Nanobody replacements against a YcfA-like protein

The target is a YcfA-like protein from Sulfobacillus: MTAREVLRKLKKLGFVIDHVSGSHYILIGPQHQRTVVPFHGSRDLRQGTLLAIIKQAQVSEEVFRQL

The starting nanobody, numbered sequentially along its chain, is: QVQLVESGGGSVQAGGSLRLSCAASGNIDDLDPVGWFRQAPGKEREGVAALIVIFEYTYYADSVKGRFTVSLDNAKNTVYLQMNSLKPEDTALYYCAAVDEYTGDDLLDPEQYDYWGQGTQVTVSA

Predicted structure:
Amino acid sequence: MTAREVLRKLKKLGFVIDHVSGSHYILIGPQHQRTVVPFHGSRDLRQGTLLAIIKQAQVSEEVFRQL
Amino acid sequence: QVQLVESGGGSVQAGGSLRLSCAASGNIDDLDPVGWFRQAPGKEREGVAALIVIFEYTYYADSVKGRFTVSLDNAKNTVYLQMNSLKPEDTALYYCAAVDEYTGDDLLDPEQYDYWGQGTQVTVSA
């Protein structure tokens, strides 16, 4: 799953950009949850990074993957 | 290949307005961010504004804040730069640029952008 796909799914969950720091997008959800997405366009995120993003977004992996 | 085409440049008197367009040949959702840049004769290219397309998050150079506005028409695959209260100092060749993998910490750094249009001239007379 690429960073672009992850960002699209986070948008569907109601996340917005708080700011951009280097190559990282800092996102805030509607329940004030914060997650950080390293932006690398078309490359797949490492699985550990992907799972941390999903956990910080406070959604199940199953729900997130189906978005 | 992604192609970017600017249009809407021209000559206006100070205090006037222009709207620049940047039409993308590919899906603009695959280009993130999109930036507006300008280059006056004898100067280095400088960032004017940027758009993170997926979130419609906008960022502006201090010199244009409150006067310039970036917007997106996703259906037309086009990014706009609305320029109001134009000054002679805004005279430049204006470029849109995009990248599919952003890795910098400055959205207004031209070295971070891979795809460039040909430019459109904006001339503001006193």

All structures and binding outcomes here come from computation, and none has been measured.

1. What happens when the binder takes Phe55Leu, Glu101Met and Gly104Pro together? Phe55, in CDR2, rests against target Leu7, Lys11, Val16, Ile17 and Leu27. In CDR3, Glu101 contacts target His40 and forms a salt bridge with Arg43, while Gly104 grazes target Gly22 and Ser23. The combination is predicted to impair binding, and no reliable pose emerges. A smaller side chain, a lost charge or a stiffer loop could each be responsible.

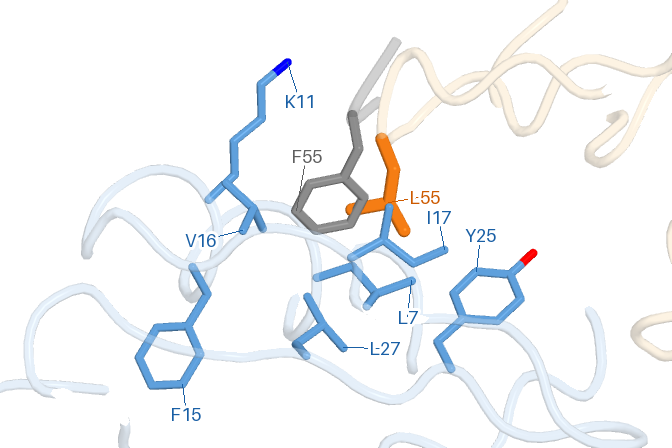
Phe55Leu near target Leu7, Lys11, Val16, Ile17 and Leu27, with the old side chain gray, the new one orange and target residues blue. These views use one predicted model apiece and draw its polar contacts as dashes; a bond that most other predictions lack is treated as absent in the text.

2. What does Phe55Val do alone, at the binder position spanning the target's helix at Leu7 and strand at Ile17? It is predicted to destabilize the complex, leaving the binding geometry uncertain. Valine is hydrophobic too, but probably too short to cover the patch.

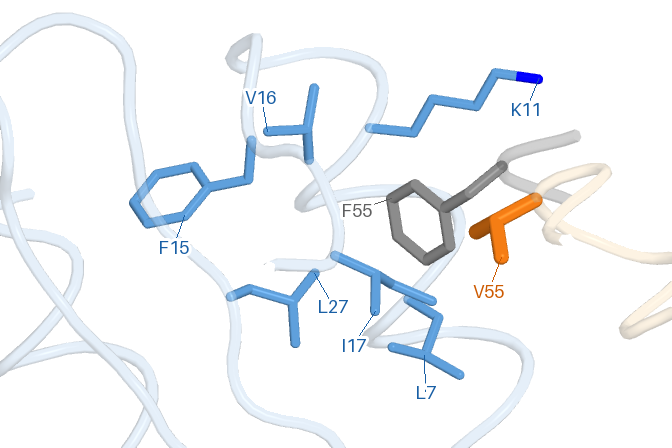
Phe55Val beside target Leu7, Lys11, Val16, Ile17 and Leu27.

3. How does Thr103Lys fare in CDR3, where the threonine only brushes target Ser23 and His40? Predicted binding is essentially unchanged, so the parent stays. The lysine skims target Phe39 and His40, and binder Asp105 loses contact with target Gly22. The added charge seems to find no partner.

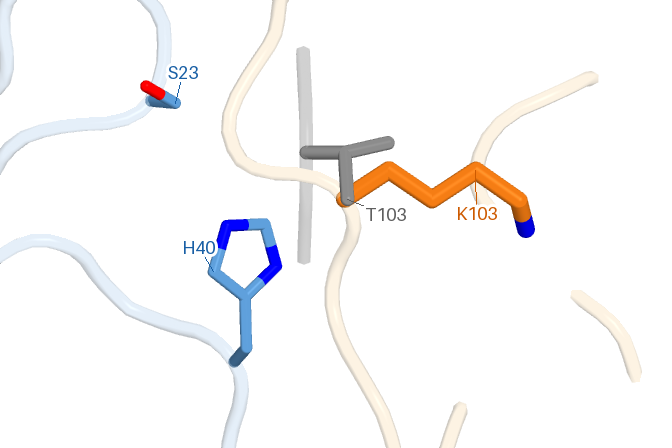
Thr103Lys near target Ser23 and His40.

4. What follows from Tyr57Pro, Tyr102Pro and Leu107Thr? Binder Tyr57 lies against target Ile17 and Tyr102 against target Phe39, while Leu107 has no consistent contact. This variant is predicted to bind worse and cannot be placed with confidence. The prolines remove aromatic surfaces and constrain the backbone, plausible costs that cannot be separated here.

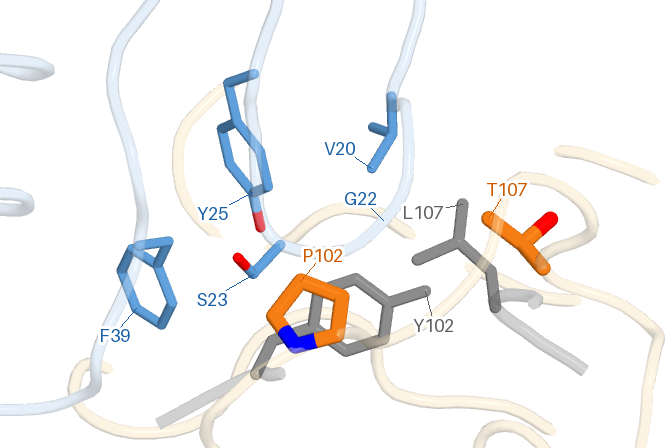
Tyr102Pro and Leu107Thr, with target Gly22, Ser23, Tyr25 and Phe39.

5. And if the binder's ring against target Phe39 is exchanged through Tyr102Leu alone? The replacement is computed to be favorable, and this design becomes the parent. Leu102 keeps Phe39 and adds target Ser23 and Tyr25. Binder Asp100 gains a backbone hydrogen bond with target Gly41, and Asp105 shifts from target Gly22 to Ser21. A compact hydrophobic side chain may fit better between the target's aromatic rings.

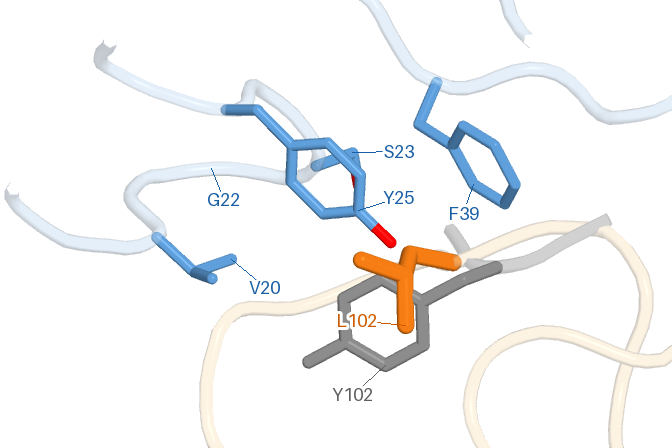
Tyr102Leu among target Ser23, Tyr25 and Phe39.

6. What comes of Asp30Gln, Phe55Val and Thr103Tyr? In CDR1, Asp30 bonds through its backbone to target Arg4 and pairs its charge with Arg8. Binder Phe55 covers the patch around target Leu7, and the backbone of Thr103 now bonds to target Ser23. The set is predicted to destabilize the complex greatly, with no dependable pose. Phe55Val is suspect from round 2, though the lost salt bridge or bulky tyrosine may contribute.

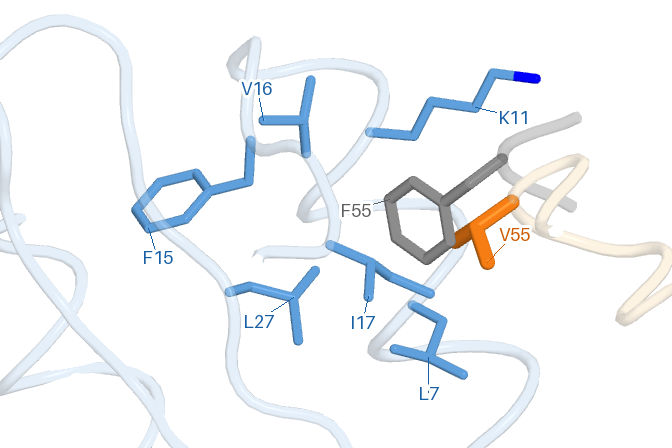
Phe55Val with target Leu7, Lys11, Val16, Ile17 and Leu27.

7. How do Asp32Trp and Thr103Val affect the complex? Asp32, in CDR1, only grazes target Arg4, Tyr25 and Phe39, while binder Thr103 has its backbone bond to target Ser23. The pair is predicted to improve binding greatly and is carried forward. Trp32 lies against target Leu7 and hydrogen-bonds to Tyr25, as does the backbone of Val103. Binder Leu102 gains target Ala3 and Leu7, and Tyr57 gains target His19. Meanwhile binder Ile54 loses target Leu7 and Lys11, and Asp100 its bond to target Gly41. Tryptophan plausibly fills underused space, but the credit belongs to the pair.

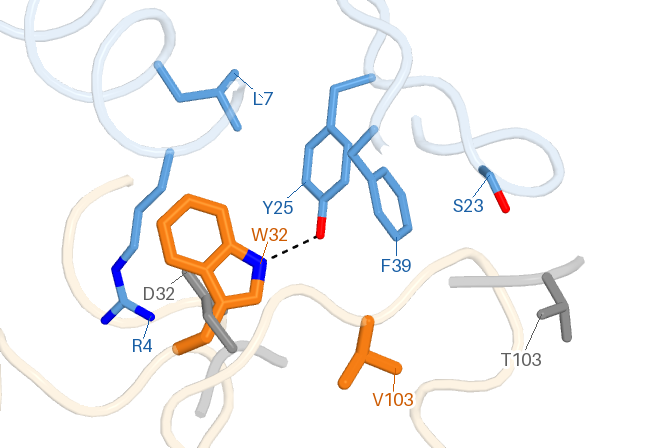
Asp32Trp and Thr103Val near target Arg4, Leu7, Ser23, Tyr25 and Phe39.

8. What about Trp32Asp, Tyr57Pro and Leu102Pro? Binder Trp32 engages target Leu7 and Tyr25, Tyr57 meets target Ile17 and His19, and Leu102 touches target Ala3, Leu7 and Phe39. Together they are computed to be highly unfavorable, and no trustworthy pose results. Stripping so much nonpolar surface probably leaves too little to hold the target.

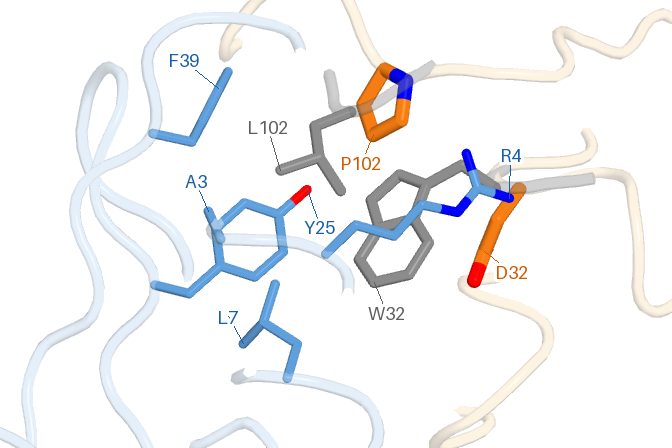
Leu102Pro and Trp32Asp laid onto the parent's pose, with target Ala3, Arg4, Leu7, Tyr25 and Phe39.

9. What is the effect of Tyr57Phe, which removes the hydroxyl from the CDR2 ring lying on target Ile17 and His19? The variant is predicted to bind far worse. Yet Phe57 keeps both contacts and adds target Val20, so the contacts do not explain the result.

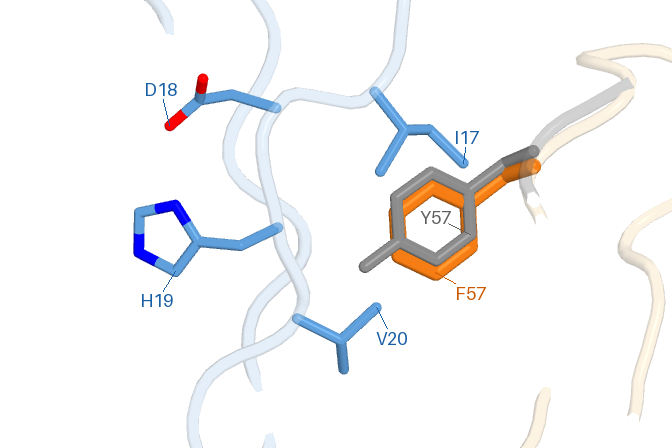
Tyr57Phe beside target Ile17, Asp18, His19 and Val20.

10. What if Tyr57Phe, at that same site, comes with Pro33Val and Glu111Ser, at binder positions lacking steady target contact? This combination is predicted to stabilize the complex greatly and becomes the parent. Phe57 stays on target Ile17 and His19, and binder Ile54 gains target Arg8, while Val33 and Ser111 still make no steady contact. Given round 9, the gain depends on one or both of these accompanying replacements, perhaps through loop shape, though the contacts reveal little.

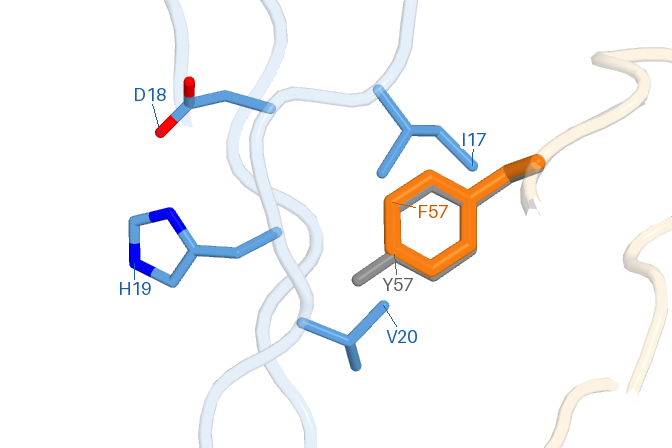
Tyr57Phe with target Ile17, Asp18, His19 and Val20.

11. Where do Ile52Val, Asp100Glu and Asp105Val lead? Ile52, in CDR2, contacts target Ile17 and Tyr25. Binder Asp100 holds target Arg4 by a backbone hydrogen bond and a salt bridge, while Asp105 lies along target Val20, Ser21 and Gly22, hydrogen-bonding to the Gly22 backbone. The replacements are predicted to impair binding severely. Val52 loses Tyr25, Glu100 loses the salt bridge, and Val105 touches target Gly22 and Ser23 without hydrogen bonds. Binder Trp32 and Leu102 also shed contacts, suggesting that even conservative changes may loosen neighboring packing.

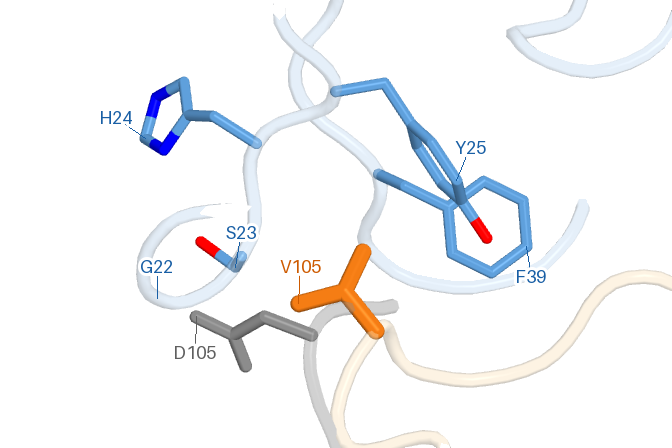
Asp105Val near target Gly22, Ser23, Tyr25 and Phe39, with the old binder laid onto the new pose.

12. How does the binder respond to Ile52Lys and Asp105Thr, at its contact with target Ile17 and Tyr25 and its bonds to target Gly22? A large destabilization of the complex is predicted, and the pose is unresolved. Lysine would bring charge into nonpolar packing, and threonine lacks aspartate's carboxylate, so either could be at fault.

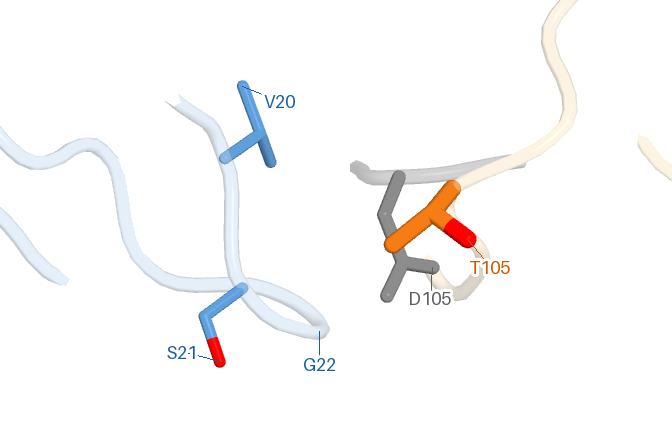
Asp105Thr beside target Val20, Ser21 and Gly22.

13. What do Trp32Asn, Phe57Tyr and Val99Gly bring? Binder Trp32 lies against target Arg4, Leu7 and Tyr25, bonding to the last, and Phe57 covers target Ile17 and His19. Binder Val99 has no steady contact. This design is predicted to bind much worse. Asn32 keeps the hydrogen bond and touches target Phe39 but gives up tryptophan's packing, Tyr57 loses His19, and binder Asp100 loses its salt bridge. The bond to Tyr25 is apparently insufficient, although the other replacements cloud that inference.

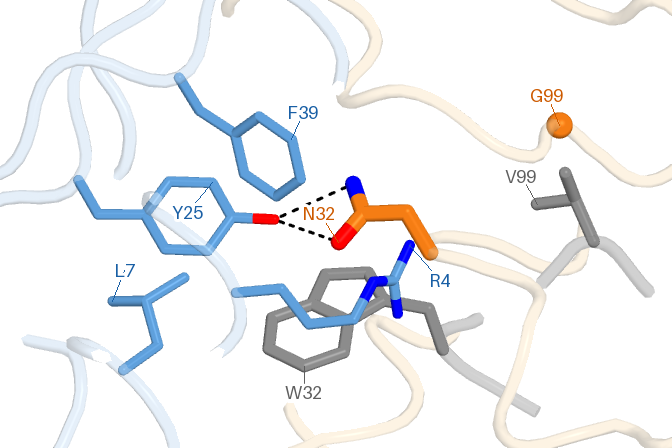
Trp32Asn and Val99Gly, with target Arg4, Leu7, Tyr25 and Phe39.

14. What happens with Gly104Phe and Asp105Ile in CDR3? The glycine skims target Val20, Gly22 and Phe39, and the aspartate bonds to the target's Gly22 backbone. The pair is computed to be strongly unfavorable. Phe104 merely brushes target Ser23, and Ile105 moves to target Tyr25 and Phe39 without the hydrogen bonds. Binder Asp100 loses its salt bridge, and Leu102 leaves target Arg4 and Leu7. The added bulk probably displaces the loop.

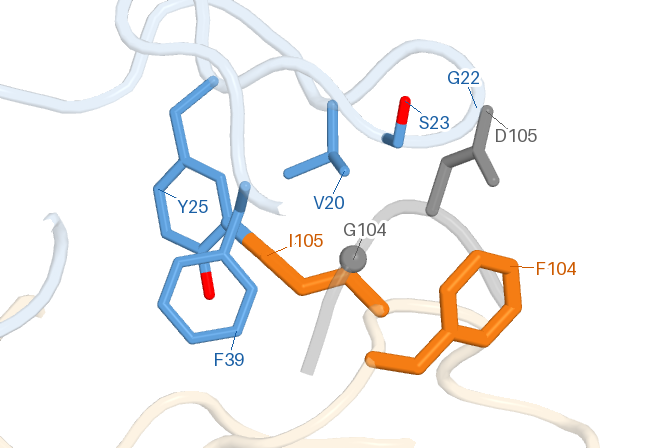
Asp105Ile and Gly104Phe near target Gly22, Ser23, Tyr25 and Phe39, with the old binder laid onto the new pose.

15. How do Asp30Asn and Asp105Glu compare, given that binder Asp30 bonds to target Arg4 and Asp105 to target Gly22? Predicted binding stays about level, and the parent is retained. Asn30 preserves the backbone bond, which needs no side-chain charge. Glu105 loses target Val20 but keeps Ser21 and the bonds to Gly22, suggesting that either carboxylate can serve.

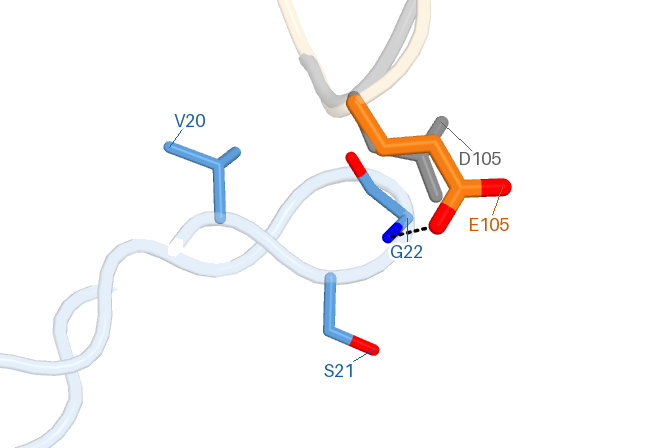
Asp105Glu beside target Val20, Ser21 and Gly22.

16. What results from Ile52Val and Phe55Leu? Binder Ile52 sits on target Ile17 and Tyr25, and Phe55 on the adjoining patch that includes target Leu7 and Leu27. The pair is predicted to impair binding heavily, and no convincing pose is found. Shrinking both side chains probably leaves this surface underfilled.

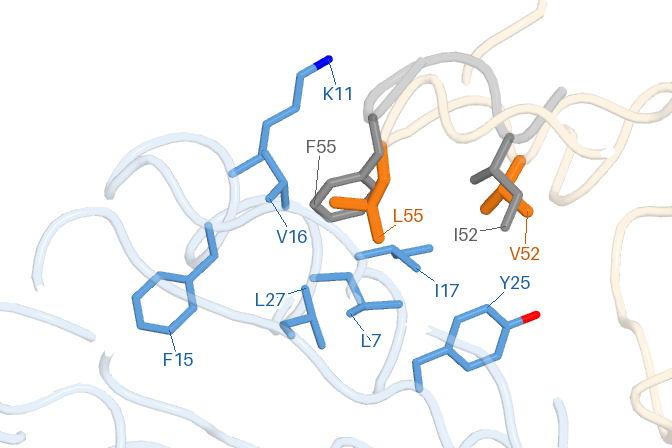
Phe55Leu and Ile52Val among target Leu7, Lys11, Val16, Ile17, Tyr25 and Leu27.

The best design comes from round 10 and carries Asp32Trp, Pro33Val, Tyr57Phe, Tyr102Leu, Thr103Val and Glu111Ser. It is predicted to bind far better than the start, with a confidently modelled interface. Its sequence is: QVQLVESGGGSVQAGGSLRLSCAASGNIDDLWVVGWFRQAPGKEREGVAALIVIFEFTYYADSVKGRFTVSLDNAKNTVYLQMNSLKPEDTALYYCAAVDELVGDDLLDPSQYDYWGQGTQVTVSA

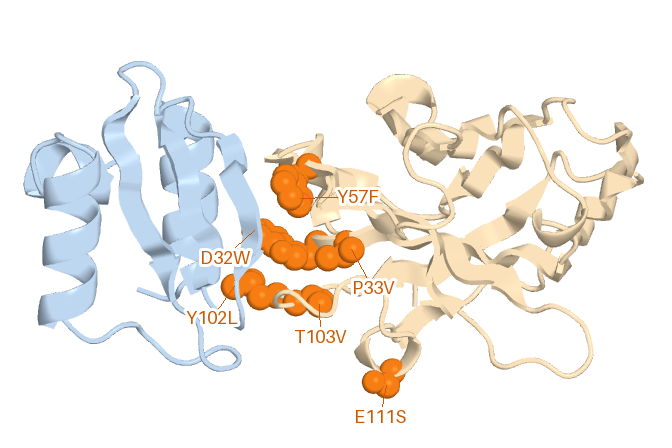
The final complex, with the target pale blue, the binder pale orange and side chains that differ from the start as orange spheres.

What does this target want from a binder? The predictions favor well-fitted hydrophobic cover across its helix and strands: Phe55 over target Leu7, Lys11, Val16, Ile17 and Leu27, Ile52 on target Ile17 and Tyr25, Trp32 between target Leu7 and Tyr25, and Leu102 reaching from target Ala3 to Phe39. Binder position 57 suits an aromatic ring on target Ile17 and His19, with phenylalanine favored only in the company of Val33 and Ser111.

Around this packing, they favor Asp100 paired with target Arg4, backbone bonds from binder positions 30 and 103 to target Arg4 and Tyr25, and a carboxylate at binder position 105 beside target Gly22. They disfavor shrinking Phe55 to valine. On evidence from combined replacements, they also argue against smaller residues at binder positions 32 and 52, charge at 52, proline at 57 or 102, replacing Gly104, and losing the acid at 105.